# Editing a minibinder against the ParE toxin

The target was the ParE toxin of the type II toxin-antitoxin system parDE from Flavobacteriales.

Target sequence, possibly a single domain of the protein: MAFRVRLSIDAHRELKKAKCFYEAMDKKMEFLIDFDEHIEFLEQNPHLFQIHYRNVRIVHFKIFPYSLHYNIIDGTVTVLNIIRQSQSF

Starting minibinder, 87 residues: GAEAFARFQMPDPELTAEILFDRELRRIPGLSFAKARRAFEAFRREAAAFFRANPEFAEEGDEDTPGVTPELARRLTPIMERVLRRL

In silico complex, binder last:
Amino acid sequence: MAFRVRLSIDAHRELKKAKCFYEAMDKKMEFLIDFDEHIEFLEQNPHLFQIHYRNVRIVHFKIFPYSLHYNIIDGTVTVLNIIRQSQSF
Amino acid sequence: GAEAFARFQMPDPELTAEILFDRELRRIPGLSFAKARRAFEAFRREAAAFFRANPEFAEEGDEDTPGVTPELARRLTPIMERVLRRL
Repeated sequence: MAFRVRLSIDAHRELKKAKCFYEAMDKKMEFLIDFDEHIEFLEQNPHLFQIHYRNVRIVHFKIFPYSLHYNIIDGTVTVLNIIRQSQSF
Repeated sequence: GAEAFARFQMPDPELTAEILFDRELRRIPGLSFAKARRAFEAFRREAAAFFRANPEFAEEGDEDTPGVTPELARRLTPIMERVLRRL
């Protein structure tokens, strides 16, 4: 049985910001594809990624510099935040 | 389809519809990116027109309430099908 996946308010806000940014760069569709491929993965196999801290798991996008931070409770995956990765040094 | 709307939930109904339409495009074997992009943009225009005409469906949900209800999913399905037929 597939998991339900929902976005928190914080994750939703970050998704809208990223969407607008990539729409201005004519990359909106590519970004949403990368995002949704990872949502589909969470629907099927959310336990494959390790717990990092306080029951939070992380999955990184394939192309764009983002990660999903999520938990799993009673068959539901909640995406707690979408974090844009920045390079340090 | 409607089952995908039930599984993936977020507050913004219009963005949810765009994402799930992209998902349907990705499942079409051999569909070129150029054709997929045209279909995506056509769906975006048609969905925007639908939400302007039906603003009650454009209300955002919250963390516990999906933006796309079963009724909205039923209203969006013919739009998706129409765009897909033009491929």

All structures and binding outcomes here were predicted, with no laboratory measurement behind them.

## Helix 2 and the loops

Round 1 applied Arg26Glu + Glu63Lys to the starting design. The binder's Arg26, in helix 2, lay against the target's Ile33 and Glu37 and formed salt bridges with its Asp36 and Glu40. Binder loop residue Glu63 made a backbone hydrogen bond to target Arg6 and touched Ser8 and Ile9. Predicted affinity decreased sharply, and the variant could not be placed reliably on the target. A glutamate facing acidic residues was probably repelled, though either charge reversal may have contributed.

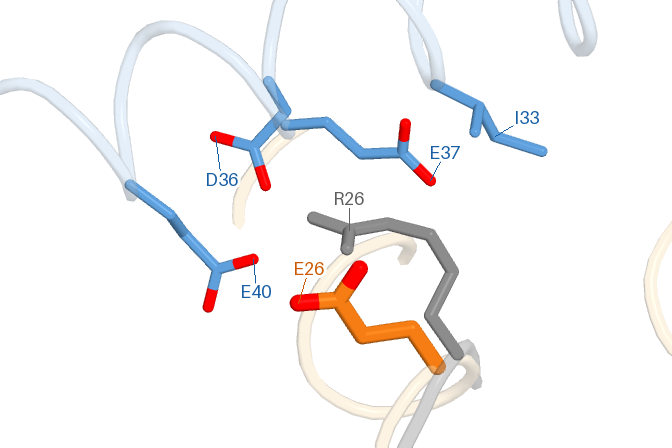
Arg26Glu, overlaid on the earlier design's pose, with the old side chain in gray, the new one in orange and target Ile33, Asp36, Glu37 and Glu40 in blue. Throughout, dashed lines are the polar contacts of just the one model drawn; only those that persist from model to model count as bonds in the text.

Round 2 tried Met10Ile in the binder's loop between helices 1 and 2, where methionine touched the target's Leu7 and Leu15. The variant underperformed the starting design in silico. Isoleucine reached only Leu7, and the binder's nearby Phe8 lost contact with target Val5 and Leu7. The shorter, branched side chain likely could not span this hydrophobic patch.

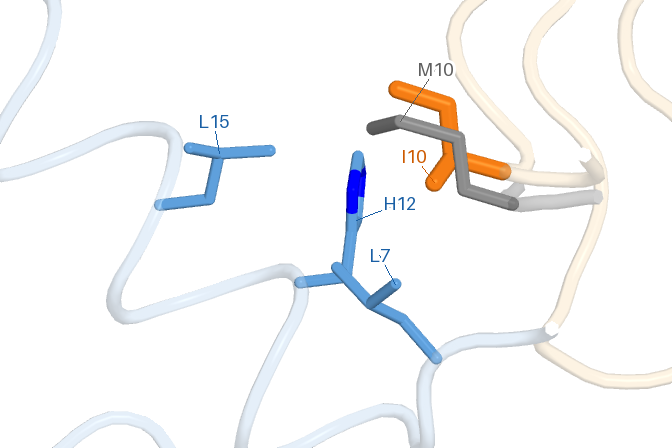
Met10Ile beside target Leu7, His12 and Leu15.

Round 3 made Gln9Pro in the same loop. Gln9 hydrogen-bonded to target Arg4, rested against Arg4 and Arg6, and paired its backbone with target strand residues Val5 and Leu7. The predicted effect was strongly negative. Proline kept only the Arg6 contact, and the binder's Arg7 also lost its backbone bond to Val5. Proline lacks an amide hydrogen and restricts the backbone, which probably broke the strand pairing.

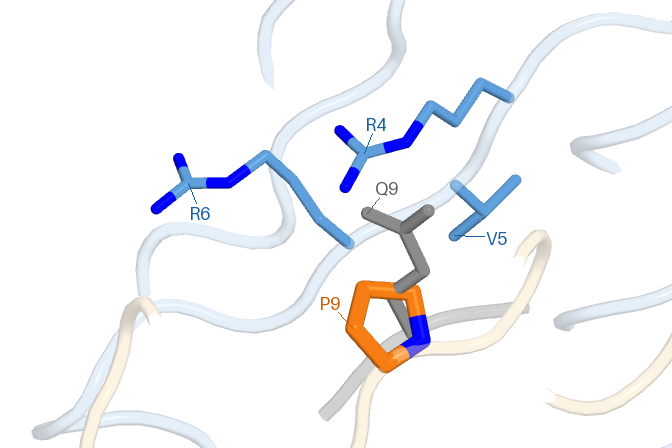
Gln9Pro with target Arg4, Val5 and Arg6.

## Helices 1 and 3

Round 4 introduced Ala6Glu in helix 1, where the alanine only grazed target Arg4. Predicted affinity increased, and this variant became the running best. Glutamate was likewise scarcely in contact with Arg4. Elsewhere, binder Glu60 gained a hydrogen bond to target His12, while binder Asp64 lost its salt bridge to target Arg6. Longer-range attraction to the target's arginines may have helped, but the contacts gave no clear explanation.

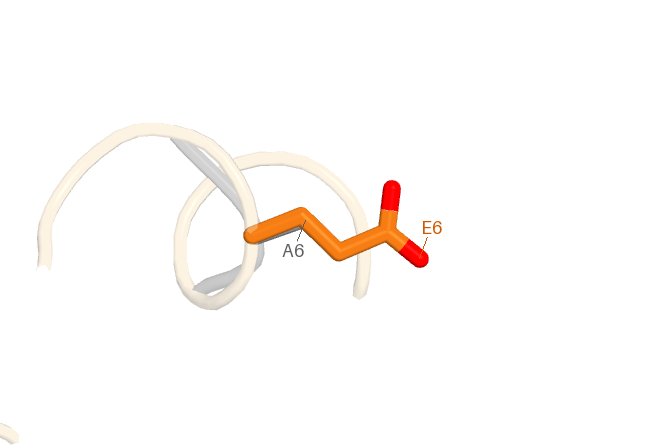
Ala6Glu, with no target residue near enough to be drawn.

Round 5 combined Phe33Tyr + Arg44Glu in helix 3. Phe33 sat against target Met29 and Glu30, while Arg44 formed a salt bridge with target Glu23 but lay near the positive Lys28. The pair outperformed the running best in silico and was carried forward with Ala6Glu. Tyrosine kept the ring's contacts and added a hydrogen bond to Glu30. Glu44 paired with Lys28, at the price of sitting near the like-charged Glu23. Either edit, or both, could have supplied the gain.

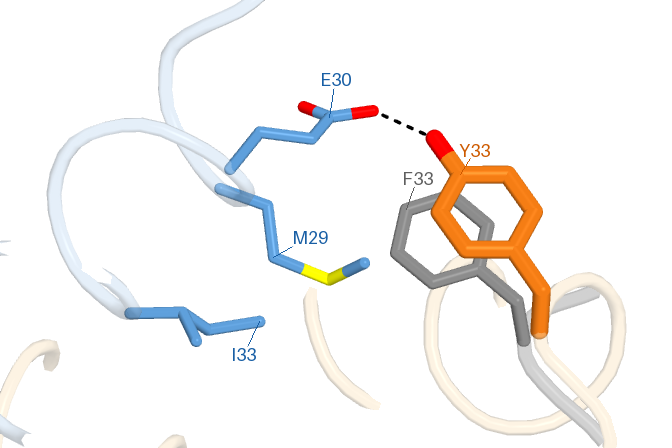
Phe33Tyr near target Met29, Glu30 and Ile33.

## Helix 2 and the loop leading into it

Round 6 tested Glu18Gln + Arg23Lys in helix 2. Glu18 formed a salt bridge with target Lys28, and Arg23 lay along target Asp36 and Glu40, pairing its charge with Asp36 and Glu43. Predicted affinity was much lower than for the running best. Gln18 lost its bridge and merely brushed target Leu32. Lys23 bridged to Asp36 and Glu40 but no longer to Glu43, and the binder's Arg27 lost its own bridge to Glu40. The altered charge pairing was a plausible cause, though this round could not separate the edits.

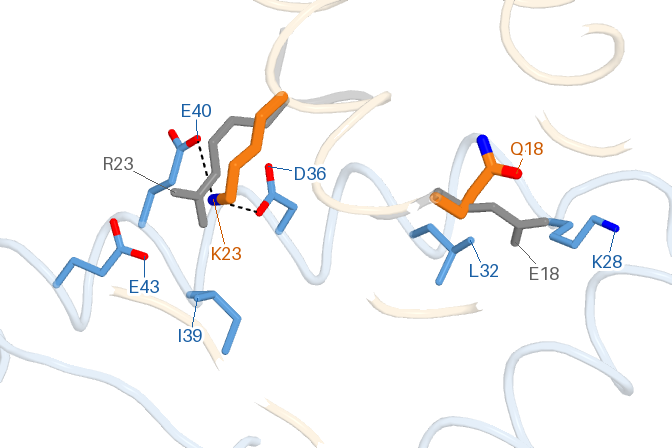
Glu18Gln + Arg23Lys with target Lys28, Leu32, Asp36, Glu40 and Glu43.

Round 7 made Met10Ser, replacing the loop methionine that touched target Leu7 and Leu15. The edit was predicted to diminish binding. Like isoleucine, serine retained only Leu7, suggesting again that a long nonpolar side chain was needed to reach the target's Leu15.

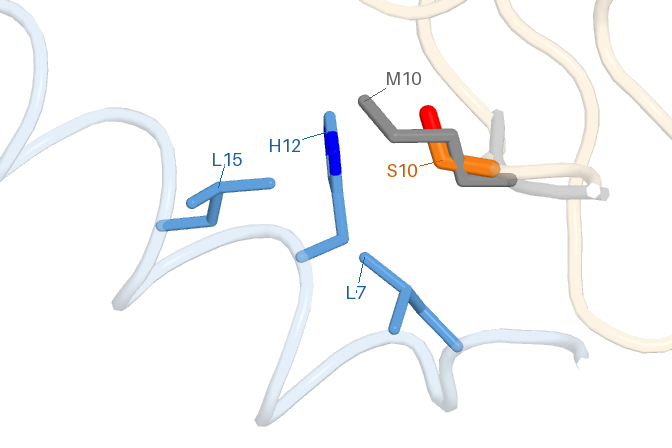
Met10Ser beside target Leu7, His12 and Leu15.

Round 8 paired Ile19Val + Glu60Arg. Ile19, in helix 2, nestled against target Leu32, Phe35 and Asp36, and Glu60, in a later loop, formed a salt bridge with target Lys16. Predicted affinity decreased. The smaller valine lost Leu32, and Arg60 put a positive charge beside Lys16. Looser packing, repulsion or both may have outweighed a restored bridge between binder Asp64 and target Arg6.

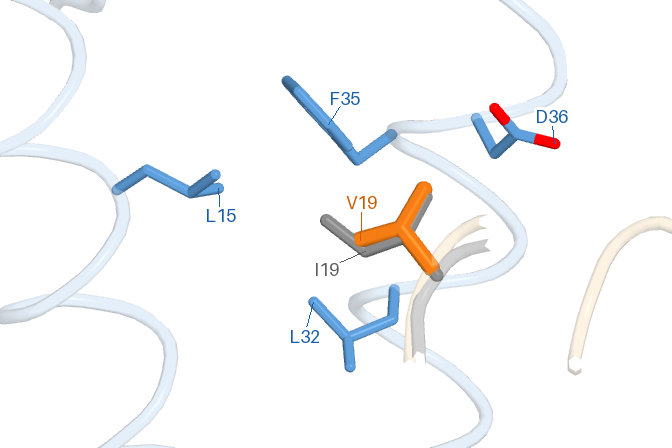
Ile19Val among target Leu15, Leu32, Phe35 and Asp36.

Round 9 took Glu18Gln alone, changing the helix 2 glutamate that paired with target Lys28. Predicted affinity was essentially unchanged, and the edit was not kept. The bridge disappeared and glutamine only skimmed target Leu32, which binder Phe40 now touched. This salt bridge therefore seemed dispensable, pointing to Arg23Lys, alone or in combination, as the source of the loss in round 6.

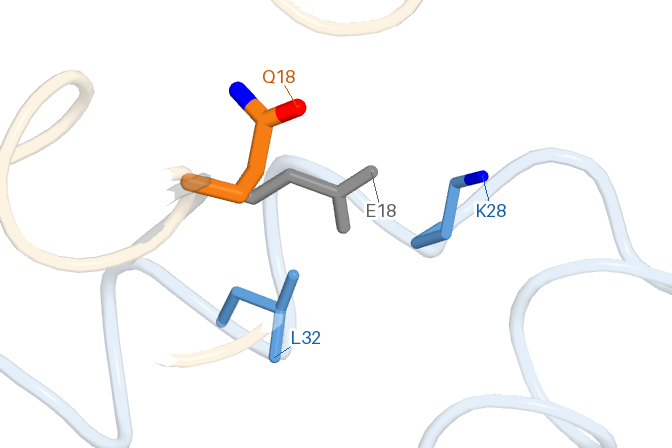
Glu18Gln with target Lys28 and Leu32.

Round 10 brought the loop edits Phe8Tyr + Asp62Met. Phe8 sat among target Val5, Leu7, Phe35 and Ile39, whereas Asp62 hardly reached target Ile9. The variant underperformed by a wide margin in silico. Tyr8 held Phe35 and Ile39 but lost Val5 and Leu7, and Met62 found no lasting contact. A hydroxyl probably suited this hydrophobic pocket poorly, although an effect of Asp62Met could not be excluded.

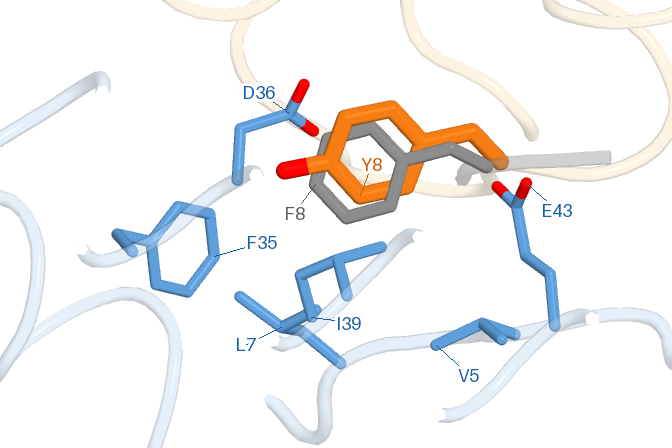
Phe8Tyr among target Val5, Leu7, Phe35 and Ile39.

Round 11 placed Asp12Leu in the loop before helix 2, where aspartate touched target His12 and formed a salt bridge with Lys16. The edit was predicted to diminish binding greatly. Leucine touched both residues but could not pair with the lysine's charge. Farther away, binder Arg23, Tyr33 and Phe40 lost packing against target Asp36, Met29 and Lys28, respectively. The aspartate may thus have helped seat the whole binder.

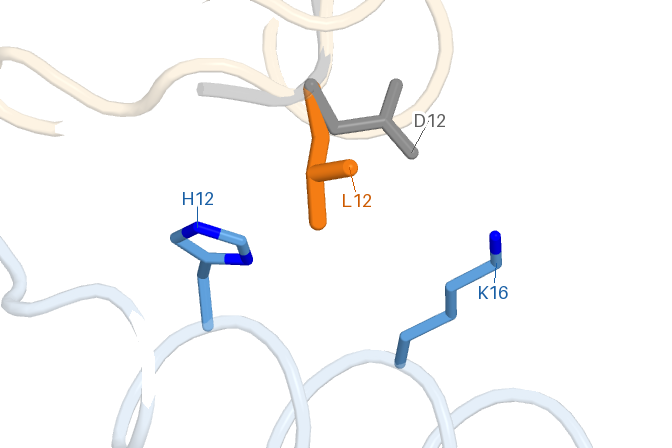
Asp12Leu next to target His12 and Lys16.

Round 12 joined Arg23Lys + Ala36Arg. Arg23 touched target Asp36 and Glu40 and bridged to Asp36 and Glu43, while the binder's Ala36, in helix 3, just brushed target Met29. Predicted affinity was far lower. Lys23 kept the bridges but lost the packing, and Arg36 touched target Ile33 and bridged to Asp36 and Glu37. Binder Asp22 and Arg26 both lost Ile33, and Asp22 came near the like-charged target Asp36. The added arginine may have displaced its neighbours, and lysine again looked a poor substitute at position 23, but neither effect was isolated.

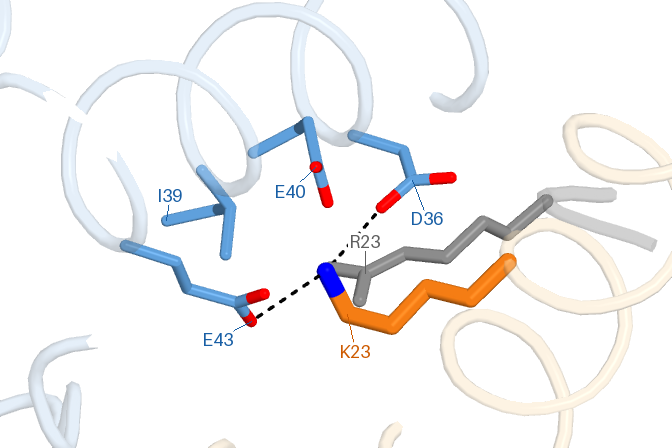
Arg23Lys facing target Asp36, Ile39, Glu40 and Glu43.

Round 13 tried Gln9Phe + Ile19Phe. The loop's Gln9 paired its backbone with target Val5 and Leu7, and Ile19 in helix 2 contacted target Leu32, Phe35 and Asp36. Predicted affinity decreased steeply. Those contacts survived, with Phe9 also lying against target Arg4 and Arg6, and Phe19 reaching target Leu15. However, binder Leu15 lost target Leu32, binder Arg26 lost target Glu37, and binder Arg27 lost its bridge to target Glu40. The extra bulk may have shifted helix 2, though each ring's share was unclear.

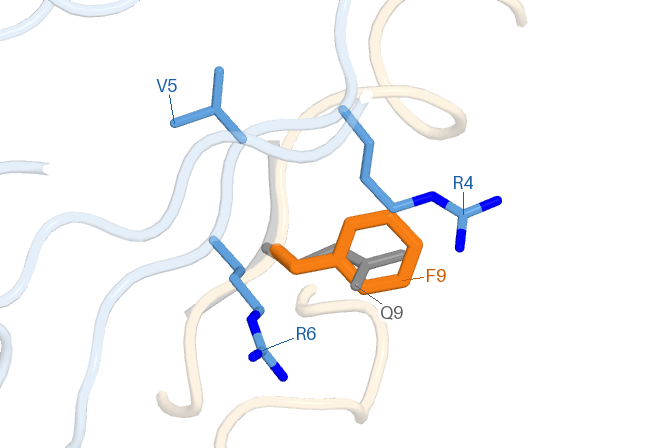
Gln9Phe with target Arg4, Val5 and Arg6.

## The target helix around Ile33

Round 14 made Arg26Trp in helix 2, where arginine touched target Ile33 and Glu37 and bridged to Asp36 and Glu40. The predicted effect was negative. Tryptophan kept only the Ile33 contact. In line with round 1, this suggested that the acidic surface favored a positive charge here, for which a large ring could not compensate.

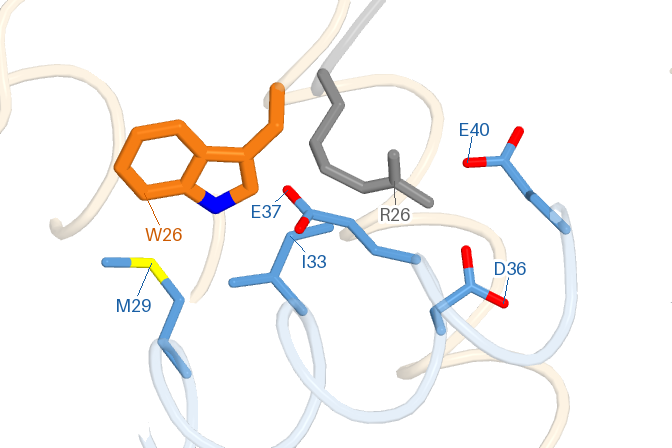
Arg26Trp with target Met29, Ile33, Asp36, Glu37 and Glu40.

Round 15 made Asp22Leu one helical turn away, where aspartate touched target Ile33. The edit was predicted to boost binding and joined the running best. Leucine contacted target Met29 and Leu32 as well as Ile33, and binder Arg26 gained a salt bridge to target Glu37. A nonpolar side chain likely covered this hydrophobic patch better, while also removing a negative charge near an acidic stretch of the target.

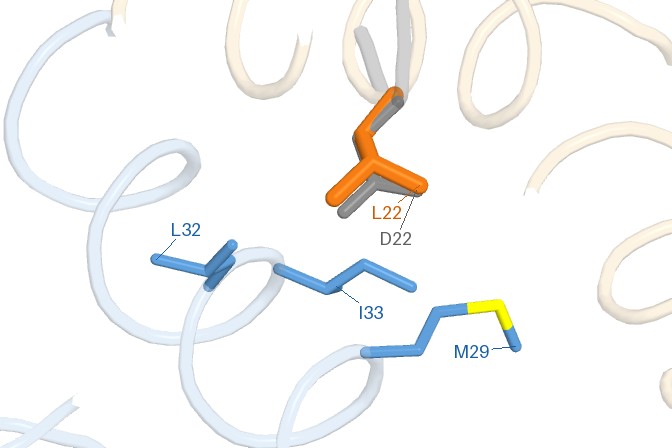
Asp22Leu against target Met29, Leu32 and Ile33.

## The surface around target Leu15 and Leu32

Round 16 combined the loop edits Met10Ala + Phe57Pro. Met10 touched target Leu7 and Leu15, and Phe57 had no consistent contact with the target. Predicted affinity was lower than for the running best. Ala10 kept only Leu7, Pro57 also made no stable contact, and the binder's Leu15 lost target Lys19 and Leu32. The result fit the other replacements of Met10, although proline may have altered its own loop too.

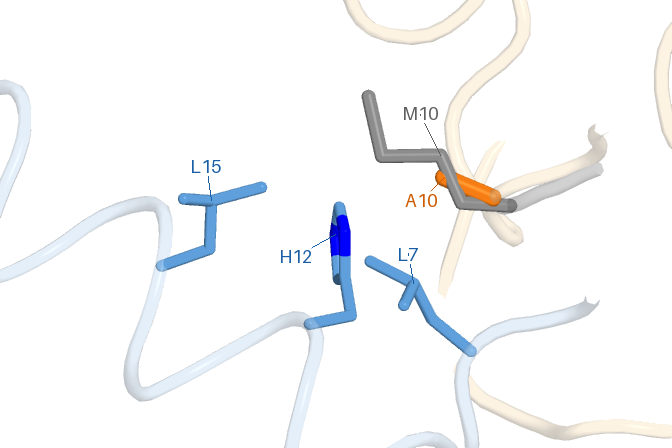
Met10Ala beside target Leu7, His12 and Leu15.

Round 17 tested Leu22Tyr + Glu60His. Leu22 in helix 2 covered target Met29, Leu32 and Ile33, and loop residue Glu60 bridged to target Lys16. The pair underperformed in silico. Tyrosine touched the same residues as leucine, but histidine lost the bridge and only grazed target His12 and Lys16. Bridges from binder Glu18 to target Lys28 and from binder Arg26 to target Glu37 also went. The larger ring, the missing charge or both could have been responsible.

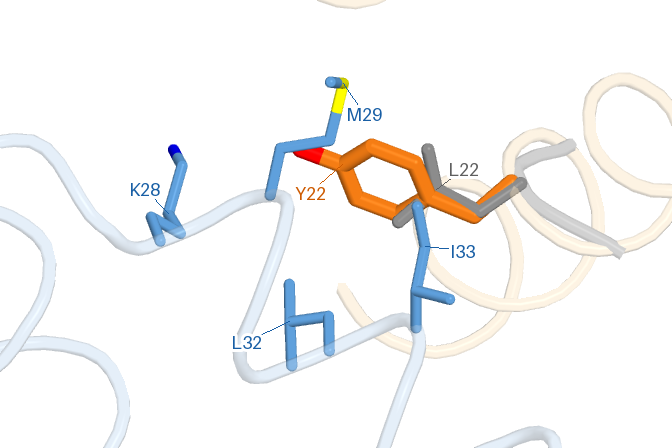
Leu22Tyr with target Lys28, Met29, Leu32 and Ile33.

Round 18 introduced Leu15Phe in helix 2, where the binder's leucine met the target's Leu15, Lys19 and Leu32. Predicted affinity stayed about level, and the edit was not carried forward. Phenylalanine kept those contacts and added target Lys16, but binder Glu18 and Arg26 lost their respective bridges to target Lys28 and Glu37. Gains and losses apparently offset each other.

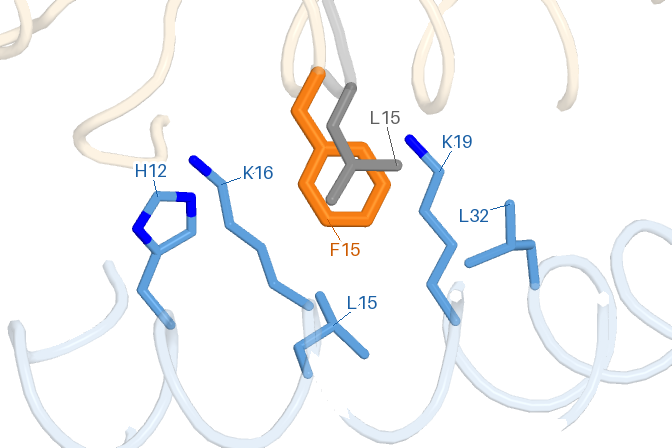
Leu15Phe among target His12, Leu15, Lys16, Lys19 and Leu32.

## The whole interface

The best design overall came from round 15 and carried Ala6Glu + Asp22Leu + Phe33Tyr + Arg44Glu. Its predicted affinity was far higher than the starting design's, and its interface was modelled with confidence.

Final sequence: GAEAFERFQMPDPELTAEILFLRELRRIPGLSYAKARRAFEAFEREAAAFFRANPEFAEEGDEDTPGVTPELARRLTPIMERVLRRL

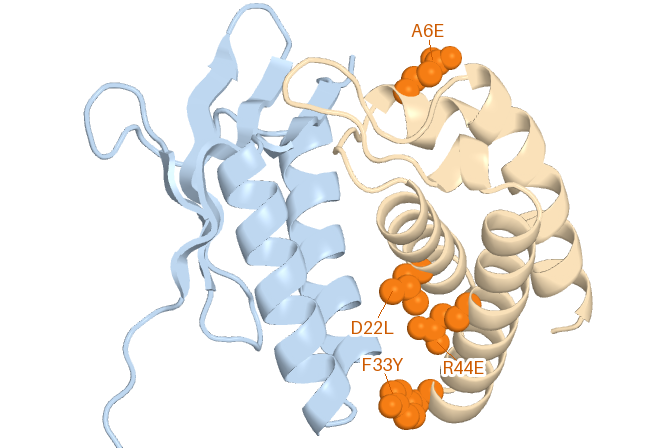
The final complex, with the target in pale blue, the binder in pale orange and the side chains that differ from the start as orange spheres.

Along the target's strand, the predictions favored a binder loop with phenylalanine at position 8, a residue capable of backbone pairing at 9, and a long hydrophobic methionine at 10. Facing target Lys16, they favored aspartate at binder position 12 and, less certainly, glutamate at 60.

In helix 2, they favored medium-sized aliphatic side chains, Ile19 and Leu22, against the target's hydrophobic patch, and Arg23 and Arg26 against its acidic surface from Asp36 to Glu43. Binder position 15 tolerated phenylalanine, and 18 tolerated glutamine. In the other binder helices, Glu6 was favored for unclear reasons, and Tyr33 and Glu44 were favored as a pair.

The predictions argued against proline at binder position 9, shorter side chains at 10, and loss of charge at 12 or 26. Combined edits also cast doubt on tyrosine at 8 or 22, a smaller or larger residue at 19, and lysine at 23.